Mutating a minibinder against a ChrR-like cupin domain protein

The binder covered a run of strands and loops on the target, a ChrR-like cupin domain-containing protein from Pseudomonadota, along with the greasy segment at its N-terminus. Every structure and outcome here came from computation, with nothing measured.

Target sequence: MKKFLSIFTFFALVPFLLAQESEEGFARLTPDQMEWTVRENGTSFVLLEGAPGAEGFYVYRVKSPPGTFTTPHYHSKDRYVTVIAGTWHTGFNADGDPENTVPLGPGSYVKHPAGGVHYDGAKDEEVIVEIRGIGPVESVYLEQ

Starting binder, three helices in 64 residues: MEEEFDEEMQEVYDFMQEQYRRVFGDPDVTLPPDQLPQLLRQFARVVPEAYEAVRARIEELRRR

Folding the sequences together gives this model.
């Protein structure tokens, strides 16, 4: 009984989104309409178009709380990043030291080329970036 | 009975974690289970193949 109710509740919320008729091919979302999914490390994301691991064009945003950084990694294809809010700190060497980064404010453009090792994150304030590219793309982390 | 309910829900959650990792290209960070409904709503909007895969898995479990 509880299991059926939980599954039905979960399923009922999703069909509501599918039942809405929309302008074909158009999409408009304000920041307060975006539903963020939160990762275990506190970063969150919202998919706007496709997904990076799927075939085709993708667009998504990542929100990083203060003090969160990725470790050195690279992607299998080019990725393009726009800073939406806050100051994004990026580094290109493999040591992953947050002090060896360059600060990029809102409106900044970044290309991370295929195979290019980088790391990035937030220091004193929350950061929102928008990432786009052509999938499928894989991420490869250098060490722990 | 409760174990069966927990097991079937866990199977759905495990499959949704698999879909998350696949559509993000092996991300380094996992999702808490309570975030999986938000993920499924995102799939429904912009990754319909992943949404359909999860829906089919749930229907399969409901037939047991």

Each design was made from the best one so far, the template, and compared with it. Mutations always refer to the binder.

The first design changed E to Q at position 8, which lay against target K3, and L to Y at position 39, which rested on target F45. In the model, the binder appeared to hold on far less tightly. Q8 grazed target I7, Y39 moved to target T37, and the pose shifted. The ring may have been too big for the leucine's place.

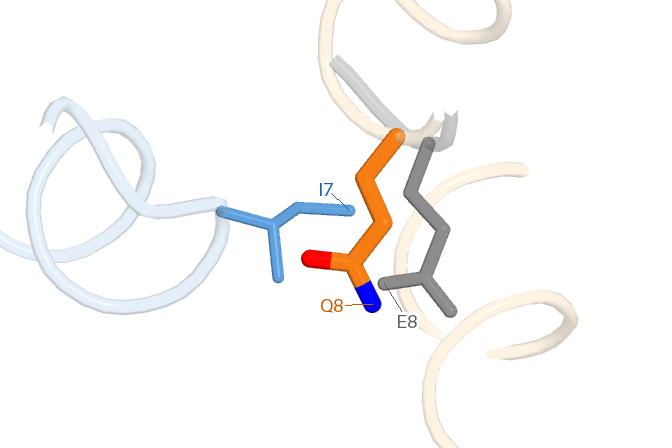
E to Q at position 8 near target I7, with the old binder laid onto the new pose, the old side chain gray, the new one orange and the target blue. In every panel, a dashed line is a polar contact in that particular model; some don't hold up in repeat predictions, and the text doesn't count them.

Next came F to L at position 5, which had no lasting contact, and V to A at position 47, which touched target G50. Predicted affinity stood far below the template's. Neither new residue held the target, and the pose moved. Alanine was probably too short to reach, though the lost ring may have mattered within the binder.

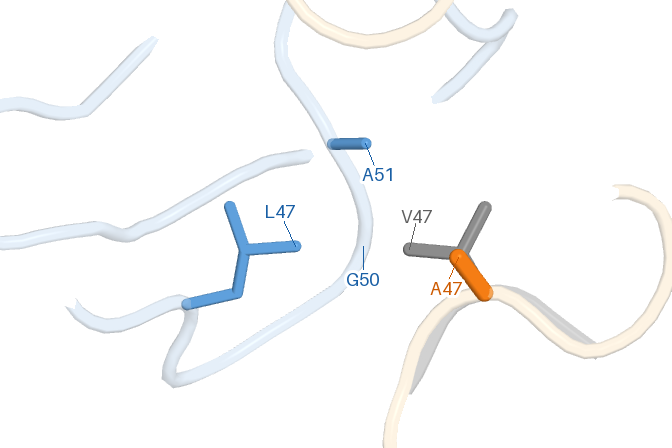
V to A at position 47, with target L47, G50 and A51.

F to M at position 24 altered a residue nestled among target F45, L47, P52 and Y60, while P to A at position 32 altered one against target R39 and E40. In silico, this looked like a wash. A32 only brushed target E40, but M24 kept the ring's partners, suggesting a flexible hydrophobe could fill that pocket.

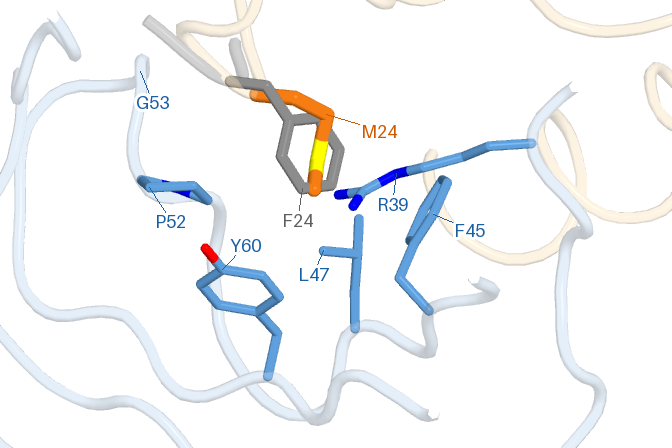
F to M at position 24, with target F45, L47, P52 and Y60.

The fourth design combined Y to Q at position 20, R to I at position 41 and V to N at position 46. Y20 had hydrogen-bonded to target R39 and leaned on target F45, and R41 had touched target L17 and paired with target E35. V46 had sat on target L47, L48 and E49, its backbone bonded to target G50. There was reason to expect weaker binding. Q20 lost contact, I41 traded the salt bridge for target F10, and N46 bonded to the backbone of target L47 and E49. Those new bonds apparently could not cover the losses.

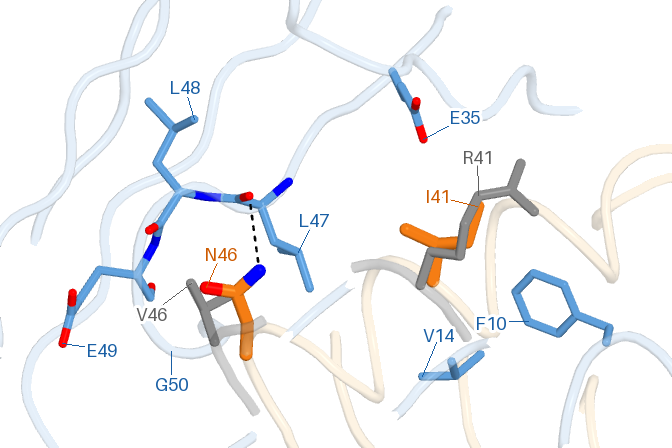
V to N at position 46 and R to I at position 41, with target F10, E35 and L47 through G50.

Then came E to D at position 8, beside target K3, and D to H at position 28, beside target Y141. Of template and variant, neither was the better predicted binder. D8 let go and H28 stayed on target Y141, so the contact with target K3 seemed dispensable.

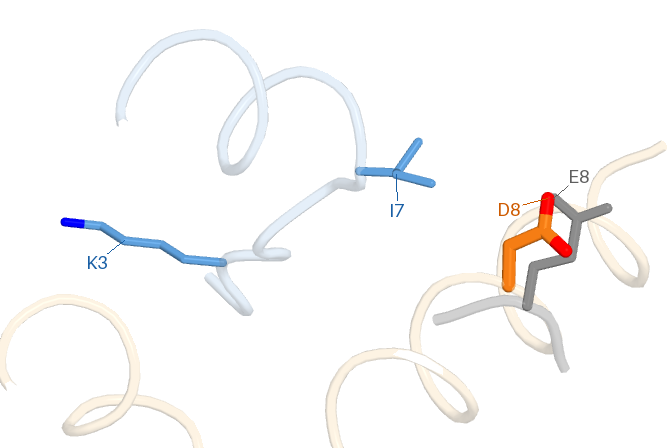
E to D at position 8, with target K3 and I7.

E to Q at position 7, which grazed target K3, was paired with L to Y at position 39, again on target F45. The computed verdict was strongly unfavorable. Q7 made no contact, Y39 went to target T37, and the pose shifted. Two similar results cast suspicion on the tyrosine, although it was never tried alone.

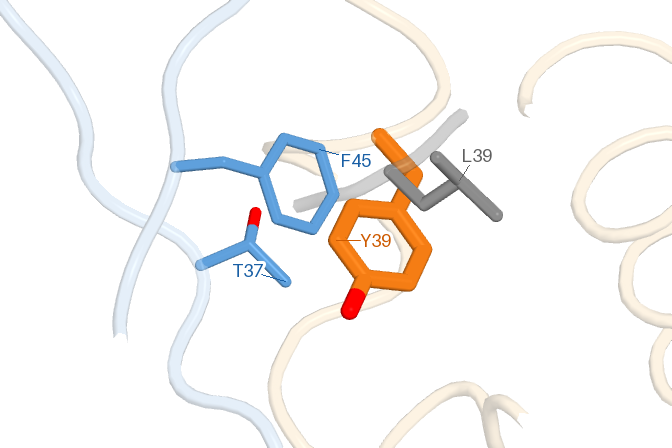
L to Y at position 39, with target T37 and F45.

The seventh design carried F to Y at position 24, in the pocket by target Y60, Q to K at position 35, which bonded to the backbone of target V38, and I to L at position 58, on target F10 and F11. The modelled binder appeared to grip much less tightly. Y24 kept its neighbors and L58 added target I7, but K35 lost contact and the pose moved. The missing bond or a hydroxyl in a greasy pocket could explain it.

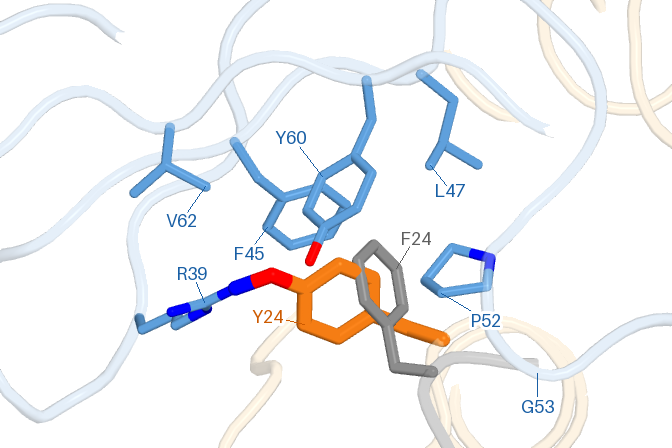
F to Y at position 24, with target F45, L47, P52 and Y60.

F to M at position 24, in that same pocket, returned alongside V to E at position 29, which lay on target R39, E40 and N41. Predicted affinity rose above the template's, and this design became the template. M24 kept the pocket contacts, while E29 had no steady partner. The contacts did not explain the gain.

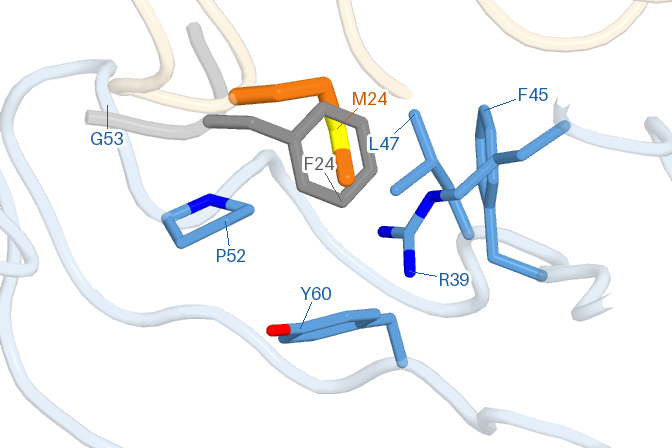
F to M at position 24, with target R39, F45, L47, P52 and Y60.

The ninth design made Q to T at position 38, which skimmed target W36 and T37, plus R to K at position 57 and R to E at position 62, both clear of the target. Computationally it looked like an upgrade, and all three mutations were carried forward. T38 settled on target E35 and T37, E62 reached target F4, and K57 stayed free. Closer packing may have helped, but no single mutation could be credited.

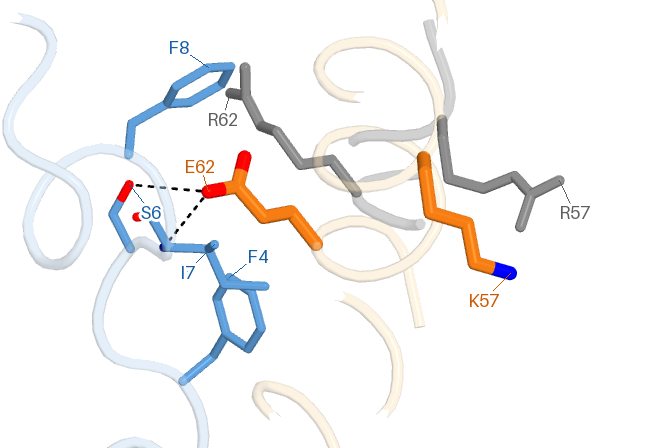
R to E at position 62 and R to K at position 57, with target F4, I7 and F8.

P to E at position 37, on target F11, came with V to F at position 46, on target L47 through G50. Much weaker binding was to be expected. E37 lost contact, F46 kept only target L47 and L48, and binder R45 lost its bond to the backbone of target L47. The ring plausibly pushed the helix off the strand, and a charge was a poor match for phenylalanine.

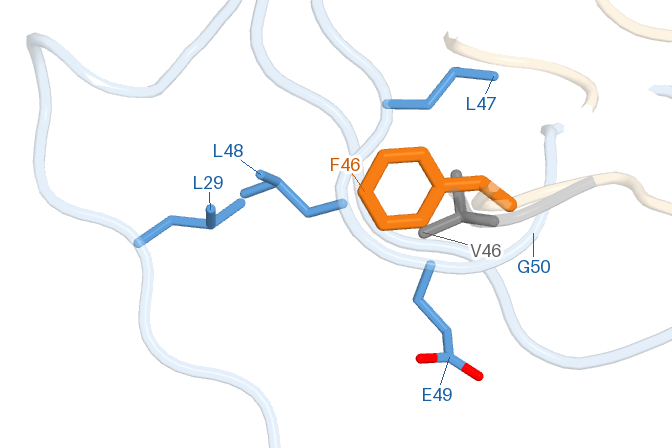
V to F at position 46, with target L47 through G50.

Next were G to Q at position 25, barely reaching target G53 and V137, and E to G at position 59, which touched nothing steadily. The prediction favored neither template nor variant. Q25 packed against both target residues and G59 stayed clear, so extra contact at this rim seemed to buy little.

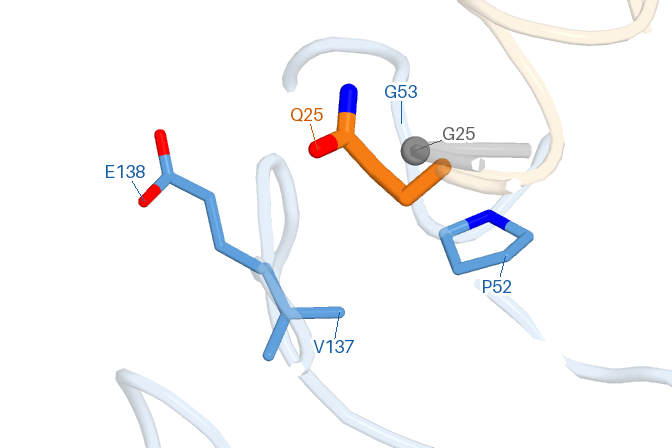
G to Q at position 25, with target G53 and V137.

The twelfth design joined D to H at position 28, by now out of contact, P to A at position 32, on target R39 and E40, and Q to S at position 35, bonded to target V38. The modelled effect was very unfavorable. H28 found target Y141, S35 kept the bond, and A32 moved to target V38. Binder L31 came off target T37 and R39, hinting at a rearranged loop.

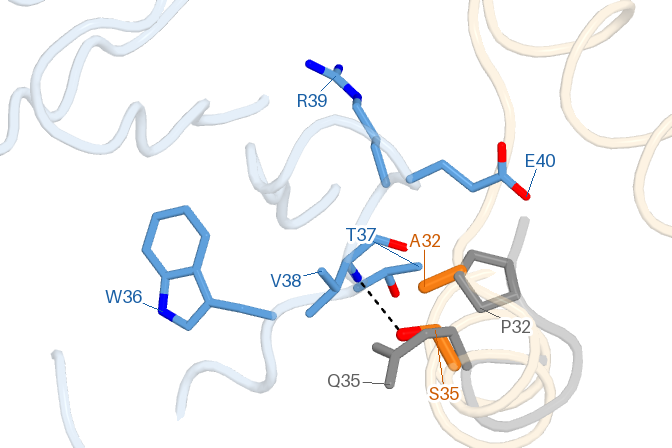
P to A at position 32 and Q to S at position 35, with target T37 through E40.

D to S at position 6, away from the target, accompanied Q to S at position 35, on target V38, and V to F at position 46, on target L47 through G50. Binding appeared far looser in the prediction. S6 stayed clear and S35 kept its bond, but F46 lost target E49 and G50, and binder R45 again released target L47. Crowding seemed likely.

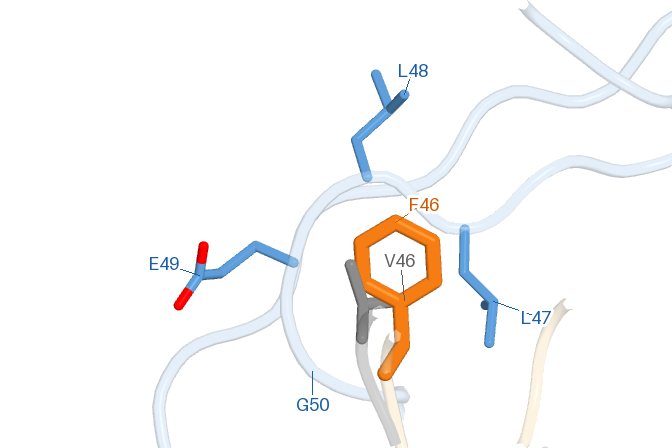
V to F at position 46, with target L47, L48, E49 and G50.

Another design took just P to A at position 32, on target R39 and E40, and Q to S at position 35, on target V38. Computed affinity stood below the template's. Both new residues bonded to target V38, yet the original pair perhaps shaped the loop better. The drop was smaller than in the twelfth design, so H28 apparently added harm in that setting.

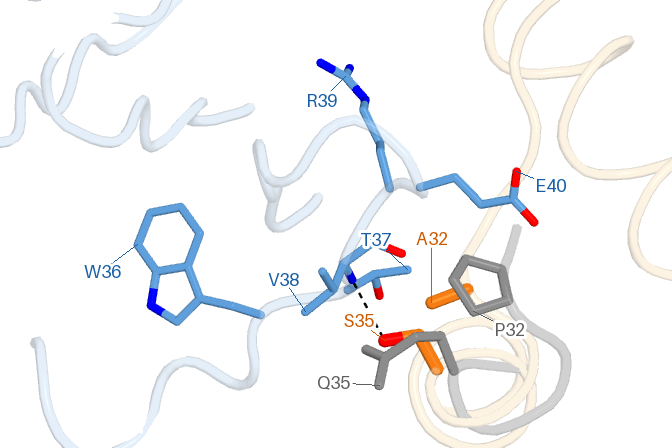
Q to S at position 35 and P to A at position 32, with target T37, V38 and R39.

The fifteenth design had D to H at position 28, out of contact, L to Y at position 40, grazing target F11, and V to F at position 46, on target L47 through G50. In silico, it looked like a downgrade. H28 stayed free, Y40 covered target F11 and V14, and F46 kept the bond to target G50, possibly softening the loss. Binder R45 still lost its bond to target L47.

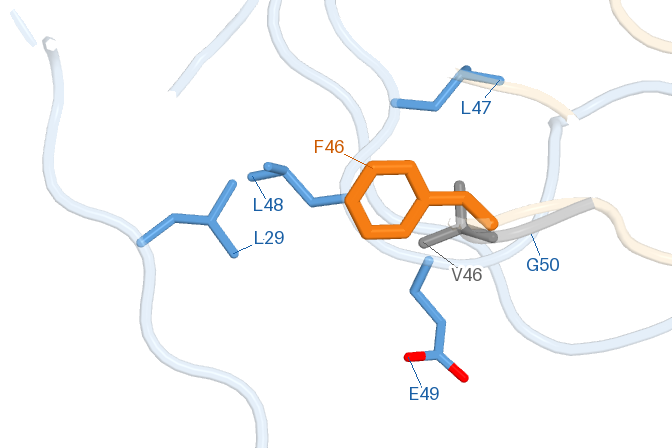
V to F at position 46, with target L29 and L47 through G50.

P to F at position 37, on target F11, was combined with R to L at position 45, bonded to the backbone of target L47. There was reason to expect far weaker binding. F37 moved to target F10 and L45 to target L18, while binder Q42 lost its bond to the backbone of target F45. Greasy contacts apparently could not replace those polar anchors.

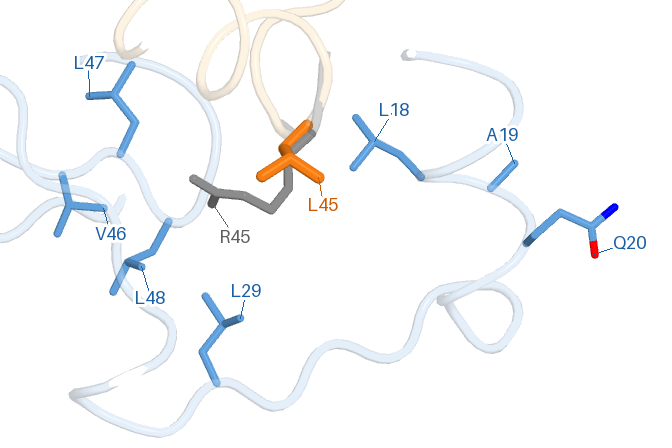
R to L at position 45, with target L18, V46 and L47.

The best overall was the ninth design, carrying M24, E29, T38, K57 and E62. It had a confidently modelled interface and was predicted to bind far better than the start.

Final binder: MEEEFDEEMQEVYDFMQEQYRRVMGDPDETLPPDQLPTLLRQFARVVPEAYEAVRAKIEELERR

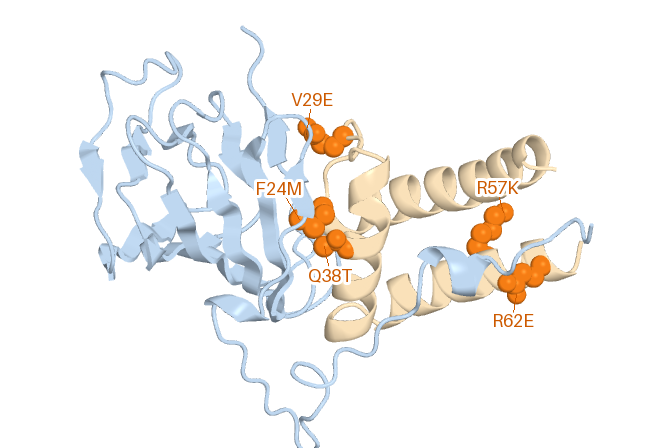
The whole final complex, with the target pale blue, the binder pale orange and the side chains that differ from the start as orange spheres.

Since mutations always came in groups, the advice for each position is an inference. The predictions favored a second helix fitted closely to the target's strands, with binder Q42 and R45 bonding to exposed backbone, R41 pairing with target E35, and compact L39 and V46 lying on target F45 and L47. They favored methionine or phenylalanine at binder position 24, valine at 47, and keeping binder P32, Q35 and P37, while hydrophobic residues on the outer helices covered the target's N-terminal phenylalanines. They disfavored aromatic rings at binder positions 39 and 46, and swapping the polar anchors for grease.